The target is SsrA-binding protein.

Target sequence: MKIIAQNKKARFNYEILDKFEAGIVLKGSEVKSIREGSVNISDSFARFMKNGELFLVNANISEYKMSSLQNHKPTSSRKLLMHKEELKRLLGKVTTKTLTLVPLKIYFNEKNRVKVEIALAKGKKLYDKRDDMKERDTQREVERQFKKH

Starting binder: NRRRLIRLYFRFRRAFYRVRNATRLAFQQGYQQRALEAGDDDEDGEEEEALEAAEREARRFFAGMRRFERLYQRRMRRLERRIRRQ

This is the structural model for those sequences.
Amino acid sequence: MKIIAQNKKARFNYEILDKFEAGIVLKGSEVKSIREGSVNISDSFARFMKNGELFLVNANISEYKMSSLQNHKPTSSRKLLMHKEELKRLLGKVTTKTLTLVPLKIYFNEKNRVKVEIALAKGKKLYDKRDDMKERDTQREVERQFKKH
Amino acid sequence: NRRRLIRLYFRFRRAFYRVRNATRLAFQQGYQQRALEAGDDDEDGEEEEALEAAEREARRFFAGMRRFERLYQRRMRRLERRIRRQ
């Protein structure tokens, strides 16, 4: 497994409930760009079409410099591949709950195929009684960072 | 006043991330809901145009969110400098 890109802010933005591996439909130029690491998934997310297919939206795969004729649109939506039974289950959760699907990483598996790890996630709540304890701890960190003269 | 500036820094930081996270989630949830509602898919040209429009919408939204974060970061850097001068 060779990890190419990670969504490093995902755990800050979301509570991760479950994880799945998906294939991704790519053009040859897109695979070449991914191999070079020219991919950013930080602002991407996955959504279902009405026909039940799942797509990765707003992932940036840069154009491949060495492609002479056929290149790709960097931010096009790309179809994700999973077993139909799993897609149906995830669609049910997304439509009946306030859940979302976000990519965590994109990588090459041992068969040299591009895979995307997708998380079922919900928004991280930053309110309630624990906010007061967090605020104190963070204030202490910030105060240490700003030493007095 | 240094402690007041540090409290302001912390409160502003928390408020920013709360707003940003809520805004991103609301967009993603609405985007998913609209995609499910838009699926009368027997007309090839309309589906392709709708997909392209949705992609542009997502790009514009996240570009706006990045701009919002850059403004926040600039203000936070100014506040950090004020705290260090106290």

Every structure and binding outcome here is a computed prediction, and none comes from an experiment.

We begin with alanine in place of Arg3, in the binder's first helix, and predicted affinity is essentially unchanged. The arginine only grazes the target's Glu143, and the alanine has no lasting contact, so there seems to be little to lose here. The starting design remains our best so far, the incumbent.

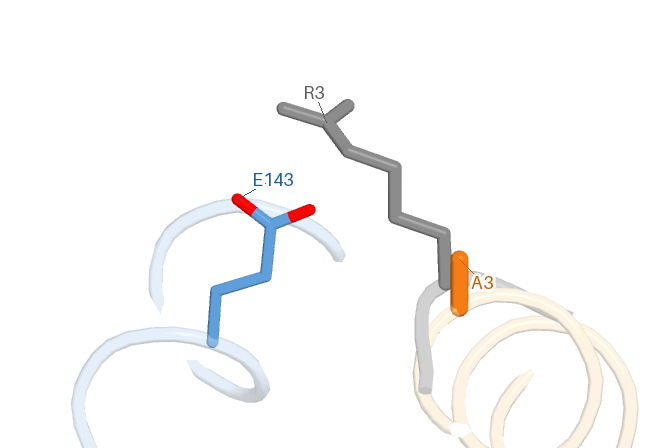
Alanine in place of binder Arg3 near target Glu143, with the old side chain gray, the new one orange and the target blue. Each close-up shows one of several predicted models, with close polar atoms joined by dashes; some don't hold up in repeat predictions, and the text doesn't count them.

The next step puts isoleucine in place of Arg24, further along that helix. Predicted affinity is higher. The arginine forms a salt bridge with the target's Asp43, which the isoleucine gives up for a light touch on target Tyr14. Elsewhere, binder Glu55 gains a salt bridge to target Lys73 and loses some packing against target Ser77, while binder Arg59 ends up near the like charge of that lysine.

These mixed changes offer no clear explanation. Perhaps the lost bridge is dispensable because binder Arg66 also pairs with Asp43. We carry Ile24 forward.

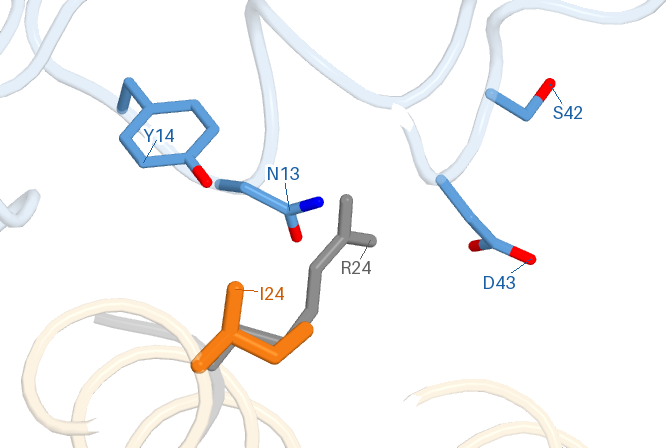
Isoleucine in place of binder Arg24, with target Asn13, Tyr14, Ser42 and Asp43.

With leucine in place of Arg7, early in the binder's first helix, predicted affinity stays about level. The leucine rests against the target's Gln139, which the arginine hardly reaches, and binder Arg59 is no longer close to target Lys73. A hydrocarbon side chain may gain little from so polar a partner, and we keep the incumbent.

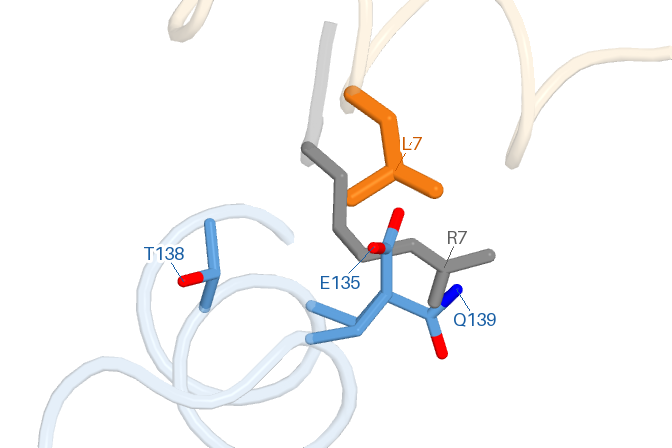
Leucine in place of binder Arg7, with target Glu135, Thr138 and Gln139.

Now take alanine in place of Leu51, in the binder's second helix. This gives higher predicted affinity. The leucine just brushes the target's Arg47, and the alanine has no consistent partner. Binder Asn21 loses a hydrogen bond to the backbone of target Asn13, and target Lys73 parts from both binder Glu55 and binder Arg59, removing an attraction and a repulsion together. The contacts do not account for the gain, but Ala51 joins Ile24 in the incumbent.

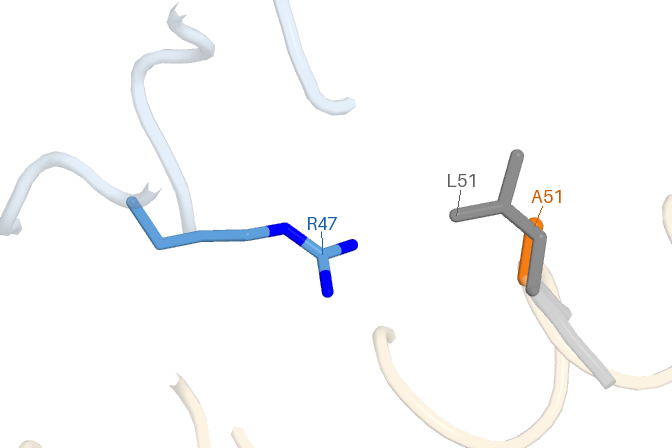
Alanine in place of binder Leu51, beside target Arg47.

Back on the binder's first helix, tyrosine in place of Arg20 leaves predicted affinity much the same. The arginine hydrogen-bonds to the target's Asn13 but sits near the positive charge of target Lys9, and the tyrosine only skims both. Losing the bond may cancel the benefit of losing the repulsion. Arg20 stays.

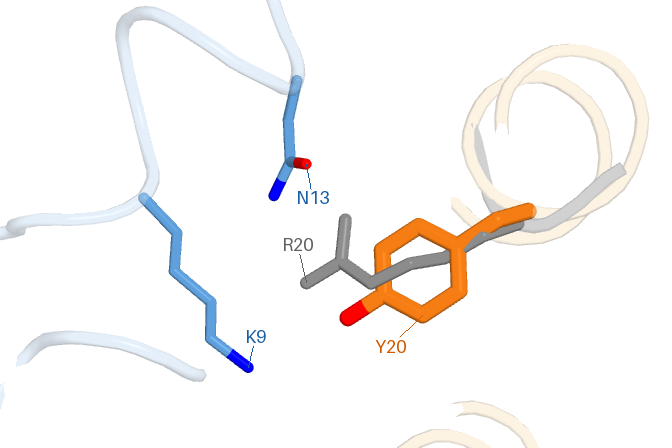
Tyrosine in place of binder Arg20, with target Lys9 and Asn13.

One position along, we put arginine in place of Asn21, and predicted affinity is far lower. The asparagine lies against the target's Asn13. The arginine keeps that contact, reaches target Lys124 and hydrogen-bonds to the backbone of target Lys125, while binder Arg18 gains a salt bridge to target Asp131.

But look at the cost. Binder Arg20 loses its hydrogen bond to target Asn13, and target Thr100 loses both its packing with binder Leu25 and its hydrogen bond with binder Gln28. The longer side chain plausibly shifts the helix away from contacts that matter more, and the incumbent stands.

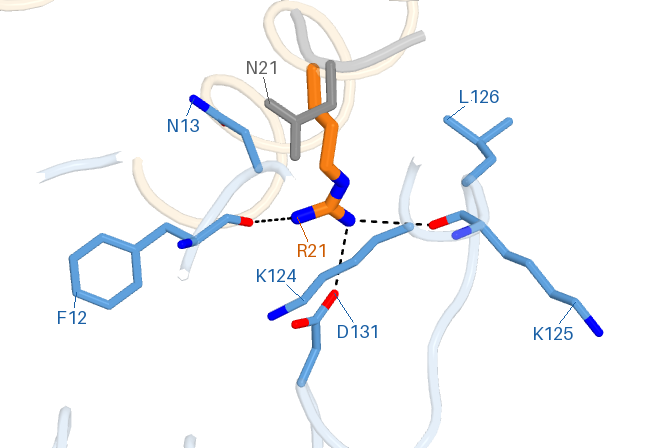
Arginine in place of binder Asn21, with target residues including Asn13, Lys124, Lys125 and Asp131.

What about leucine in place of Phe62, on the binder's second helix? Predicted affinity is much lower. The phenylalanine sits against the target's Asp43 and Phe45, and with leucine the binder cannot be placed reliably on the target. That suggests hydrophobicity alone is not enough, and that the ring's size or flat face matters. We keep Phe62.

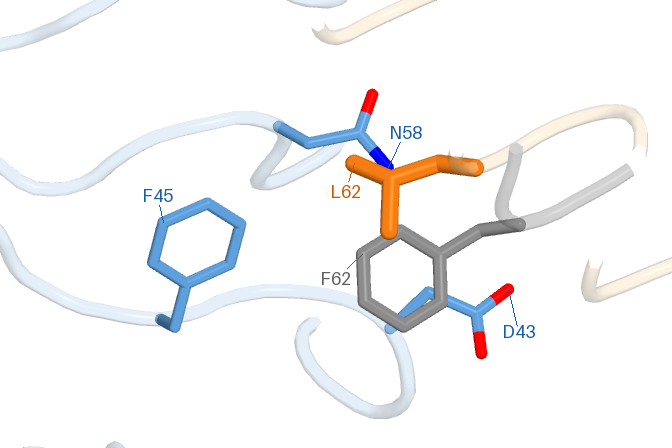
Leucine in place of binder Phe62, with target Asp43, Phe45 and Asn58.

Aspartate in place of Leu36, late in the binder's first helix, makes predicted affinity far lower. The leucine has only glancing contacts with the target's Phe48, Met49, Lys50, Leu91 and Thr95, yet the variant yields no dependable bound structure. Much of that patch is nonpolar, so a carboxylate would probably shed water there for little in return. The edit is dropped.

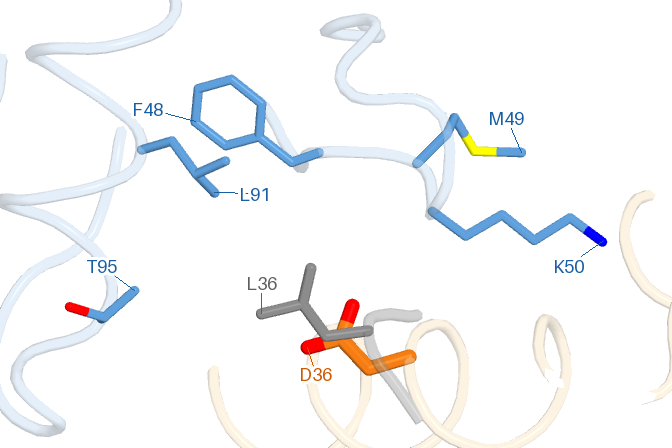
Aspartate in place of binder Leu36, with target Phe48, Met49, Lys50, Leu91 and Thr95.

On the same helix we try aspartate in place of Phe27, and predicted affinity is sharply lower. The binder's ring normally leans on the target's Phe45. With aspartate there is no trustworthy complex to inspect, but a short, charged side chain is presumably a poor partner for that aromatic surface. Phe27 remains.

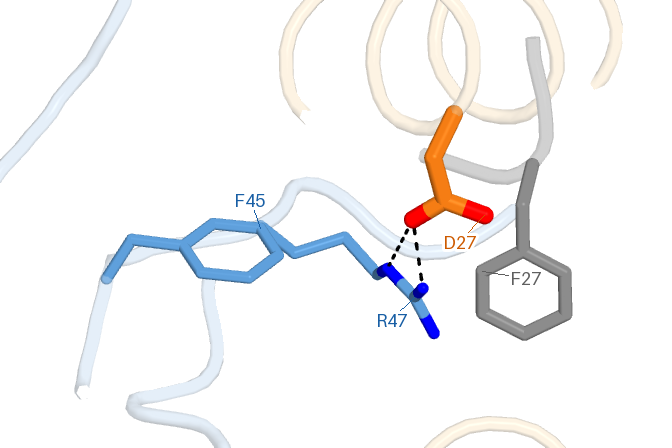
Aspartate in place of binder Phe27, with target Phe45 and Arg47.

Near the end of the binder's second helix, the step is glutamate in place of Ile83. Predicted affinity comes out far lower. Both side chains lie against the target's Phe146, although binder Leu25, some distance away, loses contact with target Thr100. A likely reading is that touching the ring is not sufficient, and that a charge suits it badly. The incumbent is unchanged.

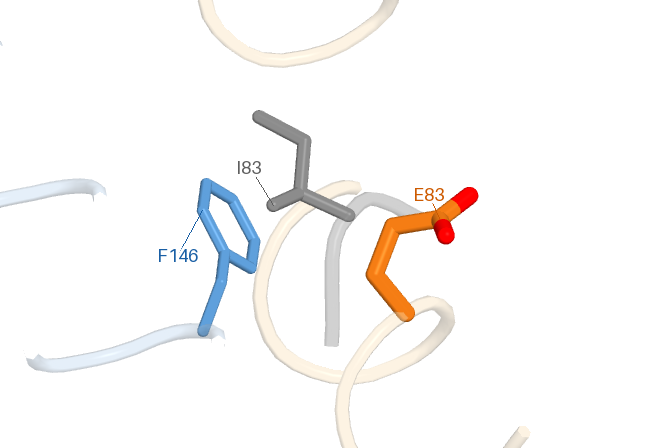
Glutamate in place of binder Ile83, beside target Phe146.

At the same position, leucine in place of Ile83 makes no real difference to predicted affinity. Leucine also covers the target's Phe146, and binder Arg14 picks up a contact with target Tyr127. Taken together, the two edits suggest that nonpolar character counts for more here than exact branching. We stay with isoleucine.

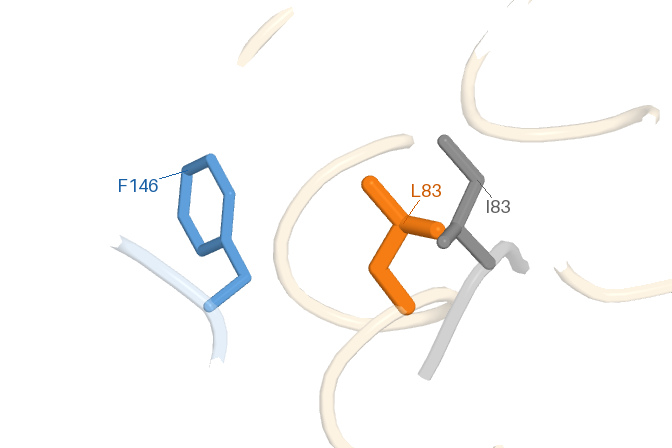
Leucine in place of binder Ile83, beside target Phe146.

Next comes arginine in place of the binder's Phe62, for which predicted affinity is much lower. The ring that meets target Asp43 and Phe45 is gone, and no reliable binding arrangement emerges. Arginine could in principle pair with the aspartate, but like leucine it appears unable to replace the aromatic packing. The incumbent keeps its phenylalanine.

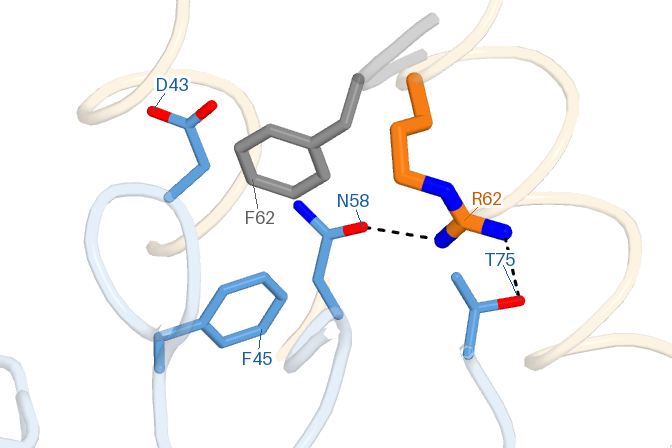
Arginine in place of binder Phe62, with target Asp43, Phe45, Asn58 and Thr75.

With asparagine in place of Glu55, on the binder's second helix, predicted affinity is lower. The glutamate hydrogen-bonds to both the side chain and the backbone of the target's Ser77, whereas the asparagine holds only the side chain. A new hydrogen bond from binder Gln29 to the backbone of target Thr98 apparently cannot offset the loss of the other bond, the negative charge, or both. We leave this edit behind.

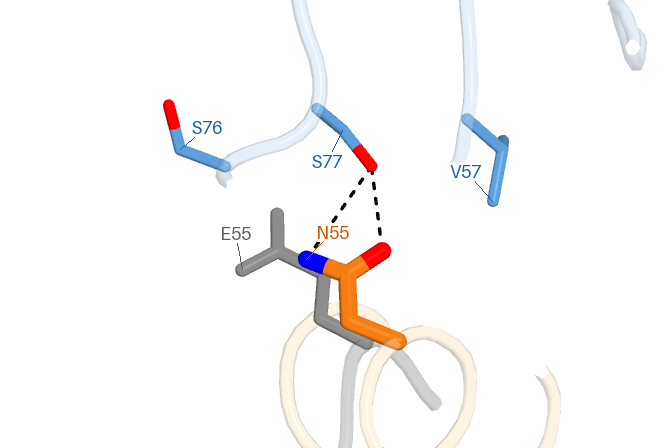
Asparagine in place of binder Glu55, with target Val57, Ser76 and Ser77.

We return to the binder's first helix for asparagine in place of Gln32. Predicted affinity is lower by a wide margin. The glutamine fits against the target's Arg47, Phe48 and Val94 and hydrogen-bonds to the Phe48 backbone, while the variant has no convincing placement. Asparagine offers the same amide on a chain one carbon shorter, so reach is the likely problem. Gln32 is retained.

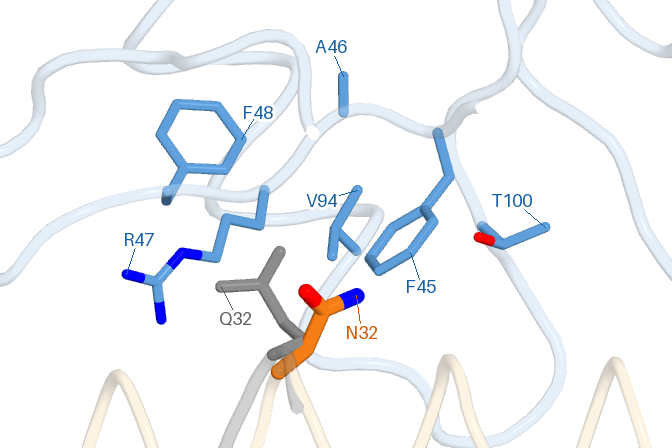
Asparagine in place of binder Gln32, with target residues including Arg47, Phe48 and Val94.

A turn further on, we put glycine in place of Ala35, and predicted affinity is higher. The alanine rests on the target's Arg47, whereas the glycine makes a backbone-to-backbone hydrogen bond with target Lys50. The backbone of binder Tyr31 also gains a hydrogen bond to target Arg47, and binder Leu36 settles against target Phe48. Glycine usually costs a helix some stability, but removing the methyl group may let this one sit closer to the target. Gly35 enters the incumbent.

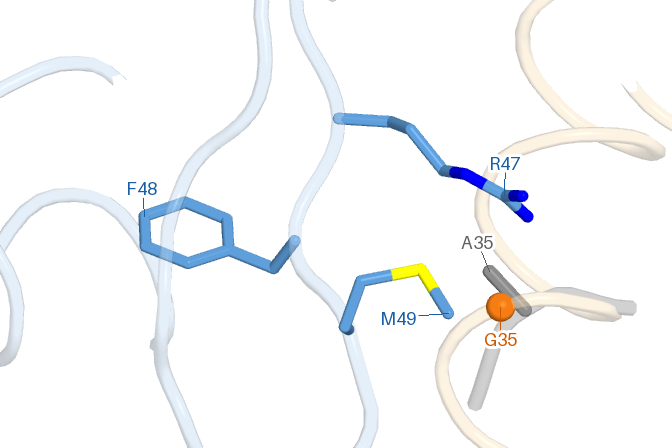
Glycine in place of binder Ala35, with target Arg47, Phe48 and Met49.

On the binder's second helix, aspartate in place of Glu55 leaves predicted affinity about where it is. In this incumbent the glutamate forms a salt bridge with the target's Lys73, lies against target Ser76 and Ser77, and hydrogen-bonds to the side chain and backbone of Ser77. Aspartate keeps only the hydrogen bonds, and binder Arg84 loses contact with target Phe146. Set beside the asparagine result, this suggests that a carboxylate gripping Ser77 matters more than side-chain length. The incumbent holds.

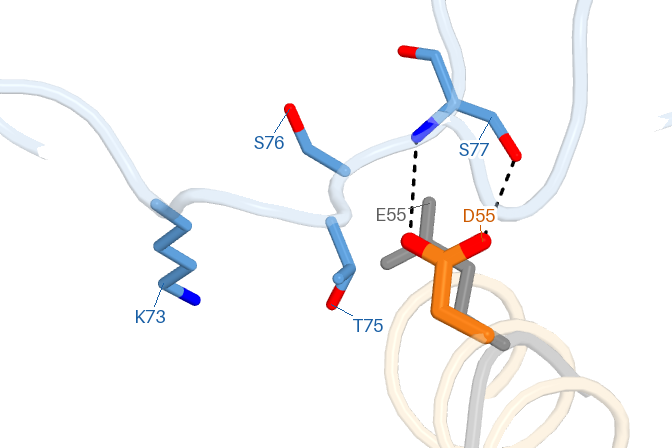
Aspartate in place of binder Glu55, with target Lys73, Thr75, Ser76 and Ser77.

The best design overall therefore carries isoleucine in place of Arg24, glycine in place of Ala35 and alanine in place of Leu51. Its predicted affinity is far higher than that of the starting binder, and its interface is modelled with confidence.

Final binder: NRRRLIRLYFRFRRAFYRVRNATILAFQQGYQQRGLEAGDDDEDGEEEEAAEAAEREARRFFAGMRRFERLYQRRMRRLERRIRRQ

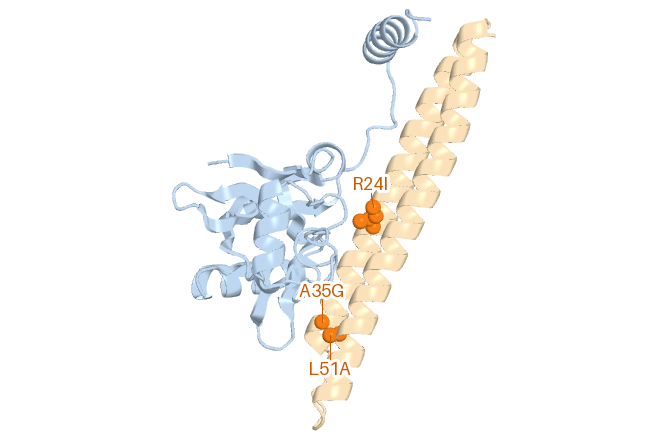
The whole final complex, with the target pale blue, the binder pale orange and the side chains that differ from the start as orange spheres.

So what does this target want from a binder? The predictions favor aromatic rings at binder positions 27 and 62 against target Phe45, and a glutamine at 32 long enough to reach the backbone of target Phe48. They favor nonpolar side chains at binder position 36, beside that same Phe48, and at 83, against target Phe146. At binder position 55, either glutamate or aspartate serves to hold target Ser77. They also prefer isoleucine to arginine at binder position 24, and small residues at 35 and 51, while the edits tried at 3, 7 and 20 matter little.

As for what to avoid, the predictions argue against acidic residues at binder positions 27, 36 and 83, against leucine or arginine at 62, and against asparagine at 32 or 55. They also disfavor arginine at binder position 21, where new contacts come at the expense of those the binder already has.